The target is an anti-sigma factor antagonist from Bacteroidota, possibly a single domain of it. The binder is an antibody Fv, a heavy-chain and a light-chain variable domain. Both are numbered sequentially along each chain, not by an antibody scheme.

Target sequence: MTIQEHPQDTYITLVPHGELDANSSVHLDERIQALIEQGQVNIHIDGADIQYISSAGLGVFVSYLDEVAEQGGKFVLSSLRESVRDVFVILGLDQLDNLIIVERTEDVPAHF
Starting design: VH: QVQLKQSGAELMKPGASVKISCKATGYTFKKYAMEWVKQRPGHGLEWIGEILISLGRTNYNEKFKGKATLTADTSSNTAYMQLSSLTSEDSAVYYCARRPFDTRGRVFGSAFDFWGQGTSVTVSS VL: DIQLTQSPASLSASVGETVTITCRASGNITNEFAWYQQKQGKSPQLLVYNANNLADGVPSRFSGSGSGTQYSLKINSLQPEDFGNYYCQHFYGLRFTFGGGTKLELK

Computed backbone of the complex, before any changes:
């Protein structure tokens, strides 16, 4: 897994490439942890190139939800493939206040 | 010290329901998923489903939807599985096991790292 | 959907021998793959996770390998305590599947 980063005015975009599972999620976890420690709690995930996710890989987001919300931030995920989006929806993450799933990456700024 | 202690053996009549408990000690209960596994004599292991305790969400093997109901009580650090409408096919040893889920750092769980001692359920004919 | 074919179903070996147990998936899976040991009358215990990582306290004579559709557990220099049942497991998406098991017996 590789992760491209694109700072924006009020948030940062992470673009993961490949699979997000128990093995590969370590890289995304380390990056999110570093961003939060630096005070960046508005995090956009561009999911266009996430090919697969397991519920173990999904845990990377769950582990930061409370701290991000406490600091007034959120996750916004965009462009998820249907199979990847389905894992979030089946587990109810689309119904959380501080994790937002949008179809199109151009809709992301409205949520920050 | 991590421990998963399951409730004792059950002898049940067909058509009844049974509720098995799995009490966790020695770790942060909410940070793990609780898995349930069935093992019939002479058969292998069969995954029933899980409860993602931090989310309060369940995820079942399709074969066990309608048969098994998974719950957890975070105030007592106890997970439960209820089996309904029991038949002889439900006679088995049932295990609870934990999987890391809501954890920070380097380890995201894809495997069951601790298991309960098992609960034998016998459904009479 | 994805089936695991674990082989052999049973295996006889002597103390000191090296044995290999295999698991084949019917389609591509990720390296979210585990091995468990279950001794007679006991709960399963995790040996290997993520295909090739040893769980804490597992002797180094155990090793896991594989990717894609083929995974193996190797036990070098068998000890008396290694006899019992072994199960592979994969995790894909939201589902866990176990292989059929291998009974490892003293020859």
């Amino acid at each position: 897994m590789t992760i491209q980063e694109h700072p924006q005015d009020t948030y940062i975009t992470l673009v993961p490439h490949g699979e997000l599972d128990a093995n590969s999620s370590v890289h995304l976890d380390e990056r999110i942890q570093a961003l939060i420690e630096q005070g960046q709690v508005n995090i956009h995930i561009d999911g266009a190139d996430i090919q697969y996710i397991s519920s173990a890989g999904l845990g990377v987001f769950v582990s930061y939800l409370d701290e991000v919300a406490e600091q007034g931030g959120k996750f916004v995920l965009s462009s998820l493939r249907e199979s990847v989006r389905d894992v979030f929806v089946i587990l109810g993450l689309d119904q959380l206040d501080n994790l937002i799933i949008v179809e199109r990456t151009e809709d992301v700024p409205a949520h920050f | 010290q991590v421990q998963l202690k399951q409730s004792g053996a059950e002898l049940m009549k067909p058509g009844a329901s049974v509720k098995i408990s799995c009490k966790a000690t020695g770790y942060t209960f909410k940070k793990y998923a609780m898995e349930w596994v069935k093992q019939r004599p002479g058969h292998g292991l069969e995954w029933i489903g899980e409860i993602l305790i931090s989310l309060g969400r369940t995820n079942y093997n399709e074969k066990f939807k309608g048969k098994a109901t998974l719950t957890a009580d975070t105030s007592s650090n106890t997970a439960y599985m209820q089996l309904s409408s029991l038949t002889s096919e439900d006679s088995a040893v049932y295990y609870c096991a934990r999987r890391p889920f809501d954890t920070r750092g380097r380890v995201f769980g894809s495997a069951f790292d601790f298991w309960g001692q098992g609960t034998s359920v016998t459904v009479s004919s | 959907d994805i089936q695991l074919t674990q082989s052999p179903a049973s295996l006889s070996a002597s103390v000191g021998e090296t044995v290999t147990i295999t698991c084949r998936a019917s389609g591509n899976i990720t390296n979210e793959f585990a091995w468990y040991q279950q001794k007679q009358g006991k709960s399963p215990q995790l040996l290997v996770y993520n295909a090739n990582n040893l769980a804490d306290g597992v002797p180094s004579r155990f090793s896991g390998s594989g990717s894609g559709t083929q995974y193996s557990l190797k036990i070098n220099s068998l000890q008396p305590e290694d006899f019992g049942n072994y199960y592979c497991q994969h995790f894909y998406g939201l589902r866990f599947t176990f292989g059929g098991g291998t009974k490892l017996e003293l020859k």

The starting design sat across a greasy patch flanked by polar loops. Heavy-chain Leu52, Leu55, Phe101 and Phe108 and light-chain Leu94 covered target residues including Val62, Leu91 and Leu93. Heavy-chain Arg104 paired with target Glu67, while light-chain Glu32 hydrogen-bonded near target Ala22 and Ser54. Structures and outcomes here are all computed: a structure prediction model's view of the interface, not an assay, decided how each design fared.

## Heavy-chain Gly109; light-chain Glu32, Tyr92 and Leu94

The mutations were heavy-chain Gly109 to Ile and light-chain Glu32 to His, Tyr92 to Leu and Leu94 to Trp. Glu32 had bonded to target Ala22 and Ser54, Tyr92 had covered target Tyr52, and Leu94 had nestled against target Val87, Ile90 and Leu91. What was modeled here appeared to impair binding greatly, and the starting design stayed the best so far. The binder settled in a different pose, with His32 against target Ile90 and Leu91 and Trp94 near target Leu58 and Val62. The larger Trp94 may not have fitted Leu94's old place, though four mutations share the blame.

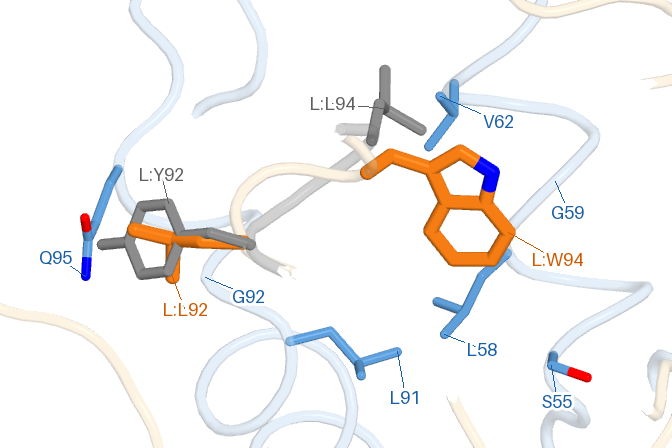
Light-chain Leu94 to Trp and Tyr92 to Leu near target Leu58, Val62 and Leu91, with the old side chains gray, the new ones orange, the target's residues blue and the old binder laid onto the new pose. The close-ups each come from a single predicted structure, whose polar contacts are dashed; the text follows the consensus of the predictions, so the two can differ.

## Heavy-chain Leu55, Arg57 and Asp102; light-chain Leu94

Here heavy-chain Leu55 became Trp, Arg57 became Ile and Asp102 became Tyr, with light-chain Leu94 to Ile. Leu55 had touched target Val62 and Leu93; Arg57 had hydrogen-bonded to the backbone of target Leu91. Model output for this design: impaired binding to the target, so it was set aside. Trp55 lost target Leu93, Ile57 lost the hydrogen bond and Ile94 lost target Val87, although Tyr102 gained a hydrogen bond to target Asp29. Ile cannot replace the polar contact of Arg57, which may have contributed.

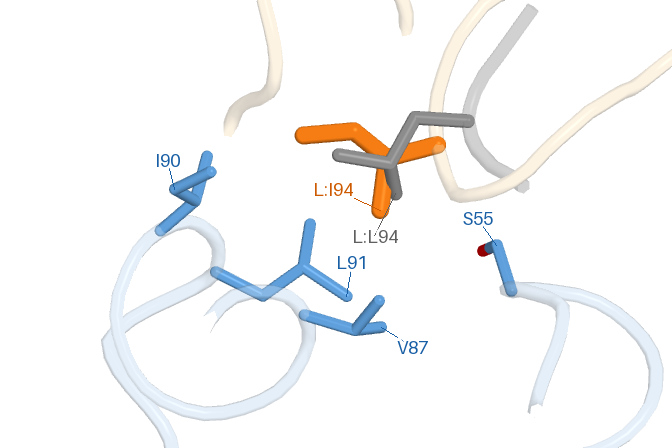
Light-chain Leu94 to Ile beside target Val87, Ile90 and Leu91.

## Heavy-chain Phe108; light-chain Glu32

Two mutations were tried: heavy-chain Phe108 to Tyr, at a ring lying on target Asp29, Gly59 and Val60, and light-chain Glu32 to Asp. Under this variant, interaction with the target was predicted to be strongly disfavoured, and the starting design was kept. The pose shifted. Tyr108 reached target Ser55, Gly59 and Ser63, but Asp32 kept only slight contact with target Tyr52 and Ser54, and heavy-chain Leu55 and Phe101 left target Val62. Asp has a shorter side chain than Glu, a plausible reason for the lost hydrogen bonds.

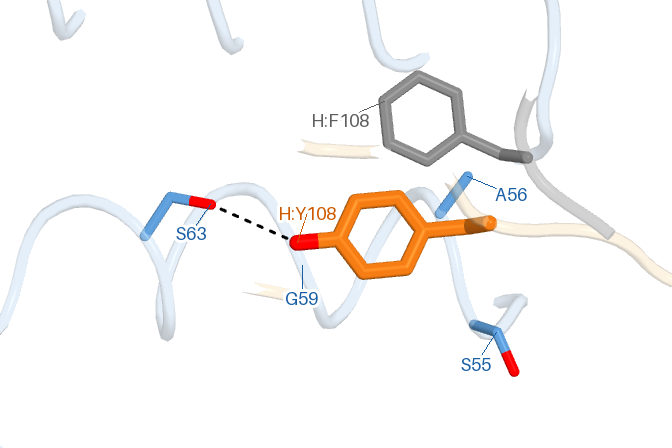
Heavy-chain Phe108 to Tyr near target Ser55, Gly59 and Ser63, with the old binder laid onto the new pose.

## Heavy-chain Arg104 and Gly105; light-chain Glu32 and Leu94

This design combined heavy-chain Arg104 to Lys and Gly105 to Thr with light-chain Glu32 to Asn and Leu94 to Tyr. Arg104 had formed a salt bridge with target Glu67, and Gly105 a backbone hydrogen bond to target Asp29. Judged against the best design so far, the hold on the target was predicted to be far looser, and nothing was carried forward. The model gave no dependable placement, so new contacts cannot be read. Losing the negative charge of Glu32 and changing the shape of Leu94 may both have mattered, but neither was isolated.

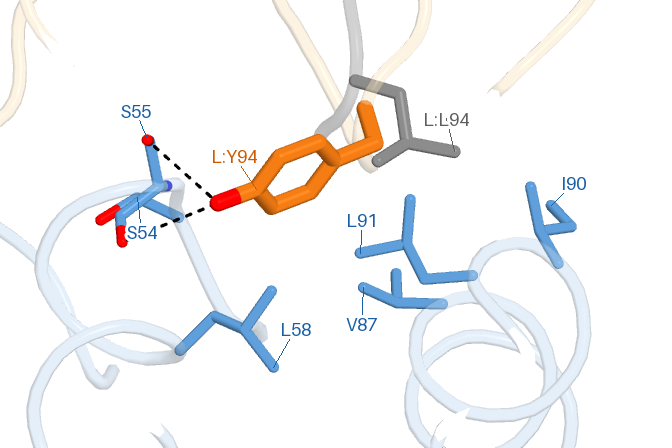
Light-chain Leu94 to Tyr near target Val87, Ile90 and Leu91.

## Heavy-chain Arg106, Phe108 and Gly109

All three mutations lay in the third heavy-chain loop: Arg106 to Lys, Phe108 to Tyr and Gly109 to Ile. Arg106 and Gly109 had made only slight contacts, while Phe108 had covered target Asp29, Gly59 and Val60. What was modeled here appeared to leave binding about unaffected, so the starting design remained the reference. Tyr108 touched target Ala22, Val26 and Val60 and hydrogen-bonded to target Asp29; Lys106 and Ile109 made no lasting contact. Tyr keeps an aromatic ring and adds a polar group, which may be why the change was tolerated.

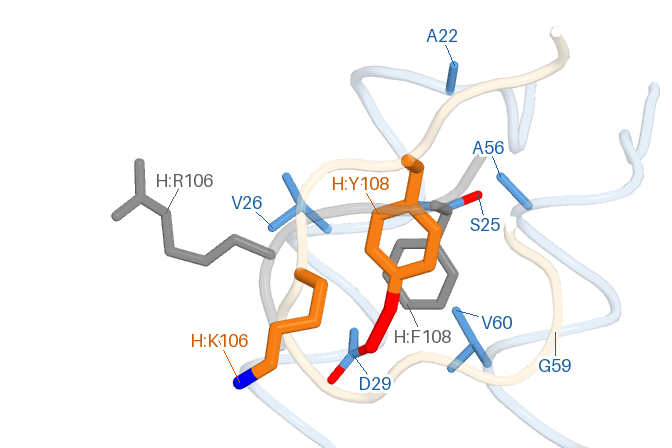
Heavy-chain Phe108 to Tyr and Arg106 to Lys near target Ala22, Asp29 and Val60.

## Heavy-chain Asp102 and Phe108; light-chain Asn53

Heavy-chain Asp102 to Val and Phe108 to Tyr were joined by light-chain Asn53 to Lys. Asp102 had rested on target Val62, and Asn53 had touched nothing steadily. Model output for this design: improved binding to the target. All three mutations were carried forward. Val102 covered target Val62 and Ser63 and made a backbone hydrogen bond to Ser63; Tyr108 lost steady contact, and Lys53 only grazed target Asn23. Replacing a charge with a greasy side chain beside Val62 is a likely benefit, though not an isolated one.

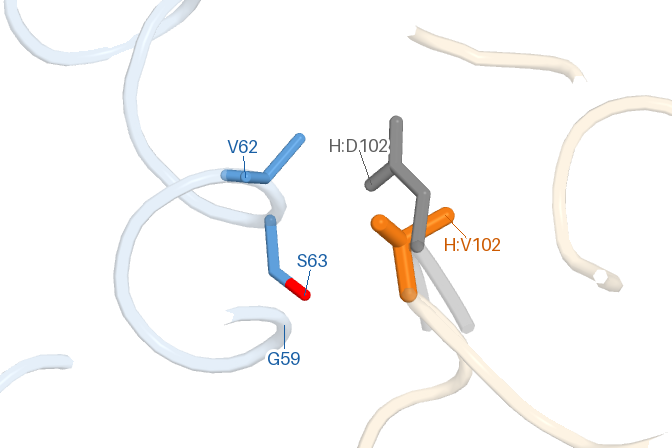
Heavy-chain Asp102 to Val beside target Val62 and Ser63.

## Light-chain Tyr92 and Gly93

The next design changed light-chain Tyr92 to Phe and Gly93 to Ala. Tyr92 had lain against target Tyr52, and Gly93 had made a backbone hydrogen bond to the same residue. Under this variant, interaction with the target was predicted to be about unaffected, and the mutations were not kept. Phe92 still covered target Tyr52, and Ala93 held its backbone bond while gaining another with target Ser55. The aromatic ring, rather than the hydroxyl of Tyr92, seems to be what matters here.

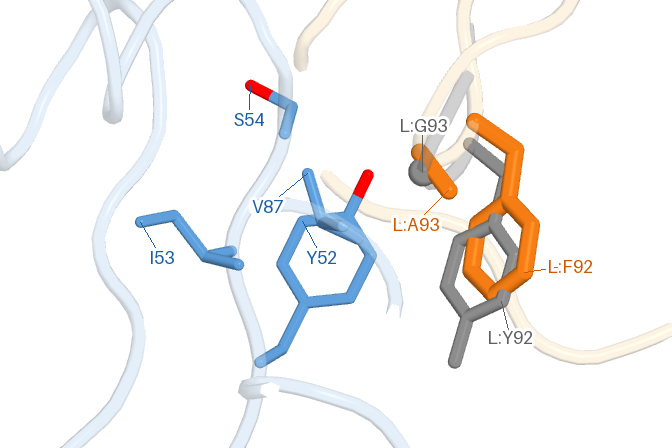
Light-chain Gly93 to Ala and Tyr92 to Phe beside target Tyr52 and Ser54.

## Heavy-chain Ser54 and Arg57

Both mutations fell in the second heavy-chain loop: Ser54 to Asp and Arg57 to Lys. Ser54 had grazed target Val62, and Arg57 had lain on target Leu91. Judged against the best design so far, the hold on the target was predicted to be far looser; the design was dropped. Asp54 made no steady contact, while Lys57 still lay on Leu91. A negative charge is a poor match for greasy Val62, which may explain part of the loss.

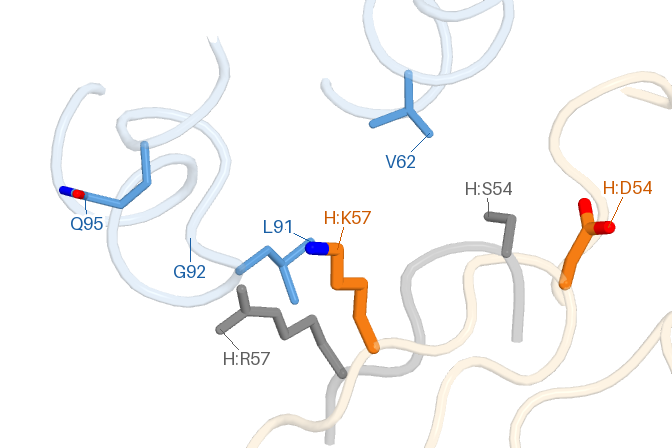
Heavy-chain Arg57 to Lys and Ser54 to Asp near target Val62 and Leu91.

## Heavy-chain Leu55 and Ser110; light-chain Asn50 and Leu94

Heavy-chain Leu55 to Ile and Ser110 to Gly were combined with light-chain Asn50 to Gly and Leu94 to Asp. Leu55 had covered target Val62 and Leu93, and Leu94 had covered target Val87, Ile90 and Leu91. What was modeled here appeared to impair binding, and the best design so far was unchanged. Ile55 made only light contacts, and Asp94 merely grazed Ile90. A charged side chain suits that greasy pocket badly, a probable contributor to the loss.

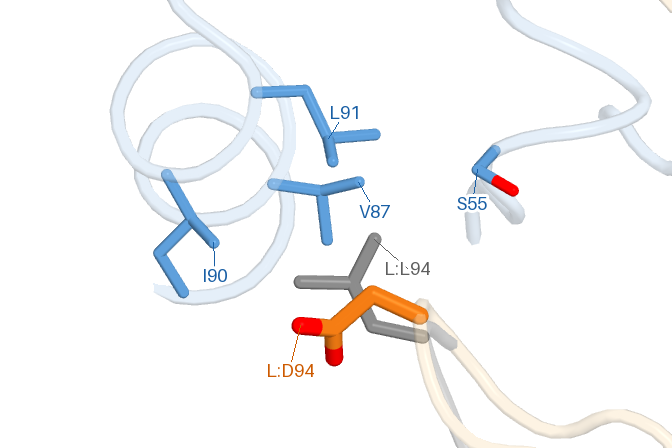
Light-chain Leu94 to Asp among target Val87, Ile90 and Leu91.

## Heavy-chain Leu52, Leu55 and Val102; light-chain Gly93

Heavy-chain Leu52 to Ile, Leu55 to Arg and Val102 to Ile came with light-chain Gly93 to Gln. Leu52 had covered target Leu91, Leu55 target Val62 and Leu93, and Val102 target Val62 and Ser63. Model output for this design: greatly impaired binding to the target, so none of it was retained. No reliable arrangement emerged from which to read contacts. Arg55 would put a charge where greasy neighbours had been, one possible cause among four changes.

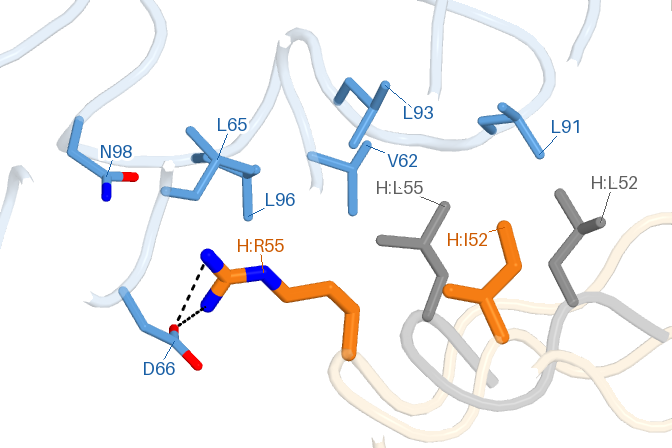
Heavy-chain Leu55 to Arg and Leu52 to Ile near target Val62, Leu91 and Leu93.

## Heavy-chain Arg106; light-chain Thr30, Glu32 and Leu94

Heavy-chain Arg106 to Tyr accompanied light-chain Thr30 to Ile, Glu32 to Gln and Leu94 to Tyr. In the best design so far, Arg106 had touched target Val26 and Val60 and hydrogen-bonded to the backbone of target Gly59. Under this variant, interaction with the target was predicted to be disfavoured, and it was not adopted. Tyr106 moved to target Ala22, Tyr94 lost target Leu91, and Gln32 bonded to target Asp21 but lost Ala22 and Ser54. Those lost light-chain contacts may outweigh the relief of removing Glu32's charge beside Asp21.

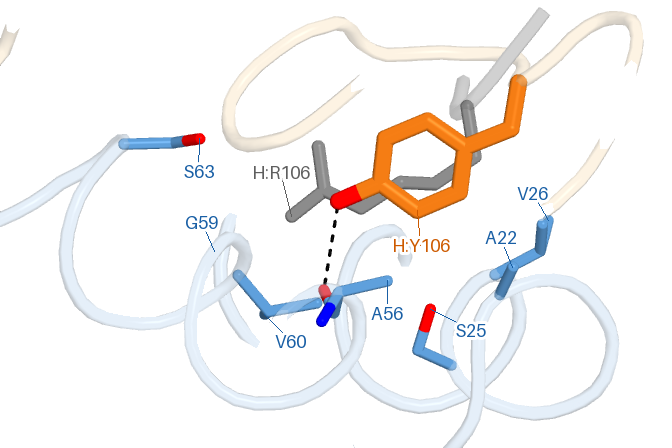
Heavy-chain Arg106 to Tyr near target Ala22, Val26 and Gly59.

## Heavy-chain Arg57, Val102 and Arg104; light-chain Tyr92

This design held heavy-chain Arg57 to Tyr, Val102 to Leu and Arg104 to Ser, plus light-chain Tyr92 to Ile. Arg104 had lain on target Tyr64 and formed the salt bridge with target Glu67. Judged against the best design so far, the hold on the target was predicted to be far looser, and the reference stood. Tyr57, Leu102 and Ile92 kept much of their predecessors' contact, but Ser104 touched nothing steadily. Short, uncharged Ser cannot form the salt bridge, the clearest candidate for the loss.

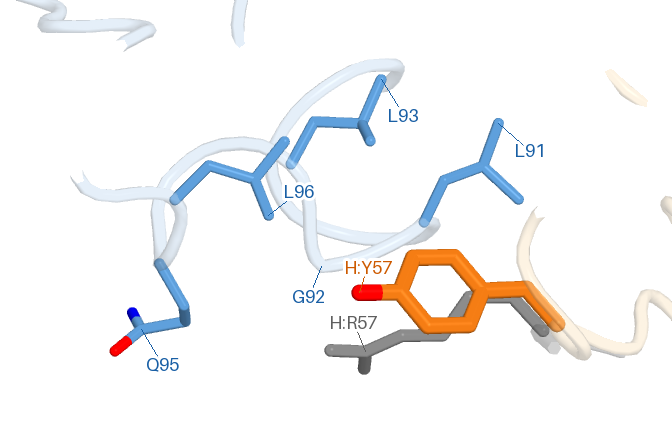
Heavy-chain Arg57 to Tyr near target Leu91, Gly92 and Gln95.

## Heavy-chain Leu52, Ser54, Arg106 and Ser110

Four heavy-chain mutations were made: Leu52 to Val, Ser54 to Val, Arg106 to Glu and Ser110 to Ala. Leu52 had covered target Leu91, and Arg106 target Val26 and Val60; Ser54 and Ser110 had made slight contacts. What was modeled here appeared to enhance binding, and all four were carried forward. Val52 stayed on Leu91, whereas Glu106 lost steady contact. Heavy-chain Phe101, itself unchanged, gained target Leu58 and Leu91. That added greasy contact may have helped, but no single mutation can be credited.

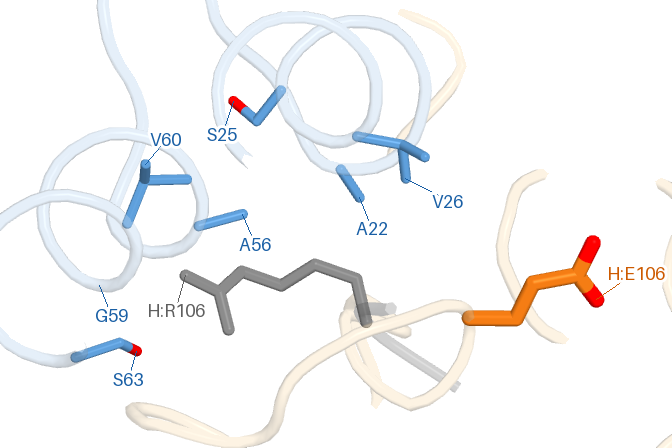
Heavy-chain Arg106 to Glu near target Val26, Gly59 and Val60.

## Heavy-chain Arg99; light-chain Glu32

Heavy-chain Arg99 to Leu was paired with light-chain Glu32 to Asp. Arg99 had hydrogen-bonded to target Ser55, and Glu32 to target Tyr52, Ser54 and the backbone of Ala22. Model output for this design: impaired binding to the target, so both mutations were left behind. Leu99 only skimmed Ser55, and Asp32 kept just the bond to Tyr52. Leu's side chain cannot hydrogen-bond and Asp's is shorter than Glu's, so lost polar contacts probably contributed.

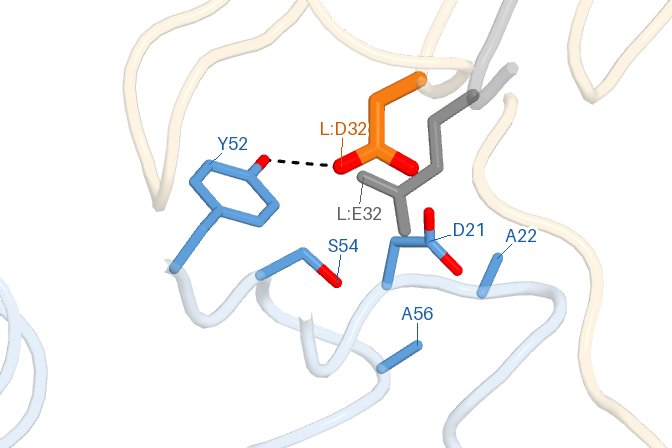
Light-chain Glu32 to Asp near target Asp21, Ala22, Tyr52 and Ser54.

## Light-chain Gly93 and Phe96

Light-chain Gly93 to Arg and Phe96 to Tyr were tried together. Gly93 had made backbone hydrogen bonds with target Tyr52 and Ser55; Phe96 had no steady contact. Under this variant, interaction with the target was predicted to be favoured, and both mutations were carried forward. Arg93 kept the backbone bond to Tyr52 but lost the one with Ser55, which Tyr96 now grazed. Heavy-chain Phe101 gained Ser55 and lost target Leu91. These mixed contacts do not explain the gain.

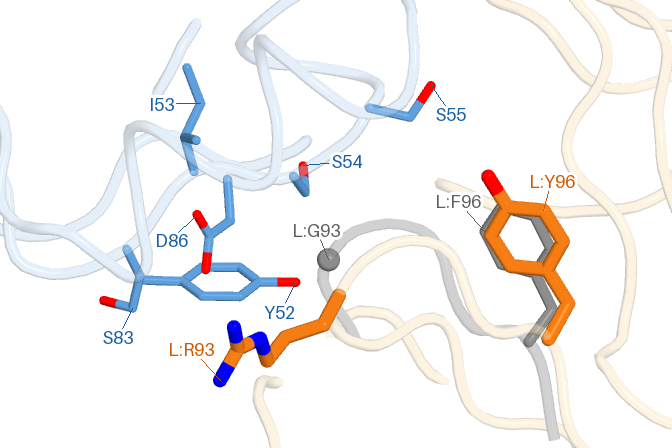
Light-chain Gly93 to Arg and Phe96 to Tyr near target Tyr52 and Ser55.

## Heavy-chain Phe101, Arg104, Gly105 and Val107

The mutations were heavy-chain Phe101 to Val, Arg104 to Phe, Gly105 to Phe and Val107 to Arg. Phe101 had spanned target Ser55, Leu58, Gly59 and Val62; Arg104 had held target Glu67, and Val107 had rested on target Asp29. Judged against the best design so far, the hold on the target was predicted to be far looser, and the design was rejected. Val101 kept only Val62, Phe104 and Arg107 made no steady contact, and Phe105 lay on Asp29. Uncharged Phe104 cannot replace the salt bridge, and smaller Val101 covers less surface; both probably hurt.

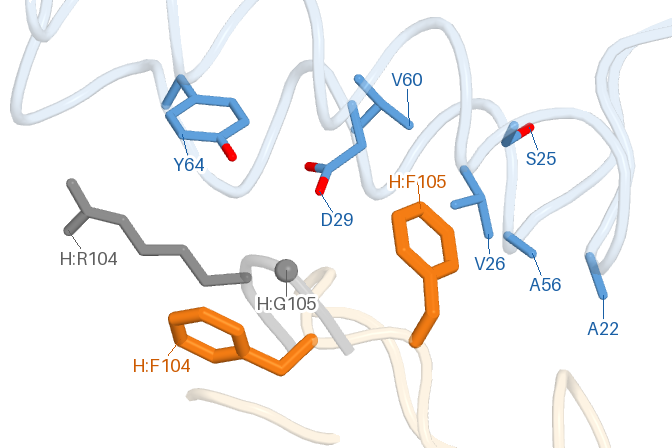
Heavy-chain Arg104 to Phe and Gly105 to Phe near target Asp29 and Tyr64.

## The overall best design

The overall best was the design with light-chain Arg93 and Tyr96, built on the earlier heavy-chain Val52, Val54, Val102, Glu106, Tyr108 and Ala110 and light-chain Lys53. It was predicted to bind far better than the starting design.

Final design: VH: QVQLKQSGAELMKPGASVKISCKATGYTFKKYAMEWVKQRPGHGLEWIGEIVIVLGRTNYNEKFKGKATLTADTSSNTAYMQLSSLTSEDSAVYYCARRPFVTRGEVYGAAFDFWGQGTSVTVSS VL: DIQLTQSPASLSASVGETVTITCRASGNITNEFAWYQQKQGKSPQLLVYNANKLADGVPSRFSGSGSGTQYSLKINSLQPEDFGNYYCQHFYRLRYTFGGGTKLELK

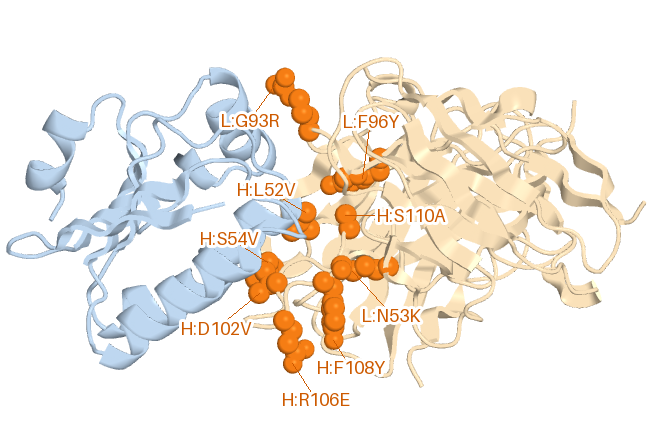
The whole final complex, with the target pale blue, the binder pale orange and the side chains that differ from the start shown as orange spheres.

## What this target wants from a binder

The predictions favor a greasy centre with polar anchors around it. Heavy-chain positions 52, 55, 101 and 102 should carry hydrophobic side chains for target Leu91, Val62 and their neighbours: Val served at 52 and 102, Leu at 55 and Phe at 101. Light-chain Leu94 is best kept, since every design that replaced it, whether with Trp, Ile, Tyr or Asp, fared worse, always alongside other mutations.

Heavy-chain position 104 favors Arg to pair with target Glu67; designs with Lys, Ser or Phe there all did much worse. Arg99 and Arg57 also look worth keeping. Light-chain Glu32 appears valuable for its hydrogen bonds despite sitting near target Asp21, as no design with a substitute improved. An aromatic residue suits light-chain position 92, while position 93 accepted Ala and Arg.

The main things to avoid are charges facing target Val62 or the Val87, Ile90 and Leu91 pocket, and the loss of the Arg104 and Glu32 anchors. Because most mutations were tested in groups, these remain leanings, not proven rules.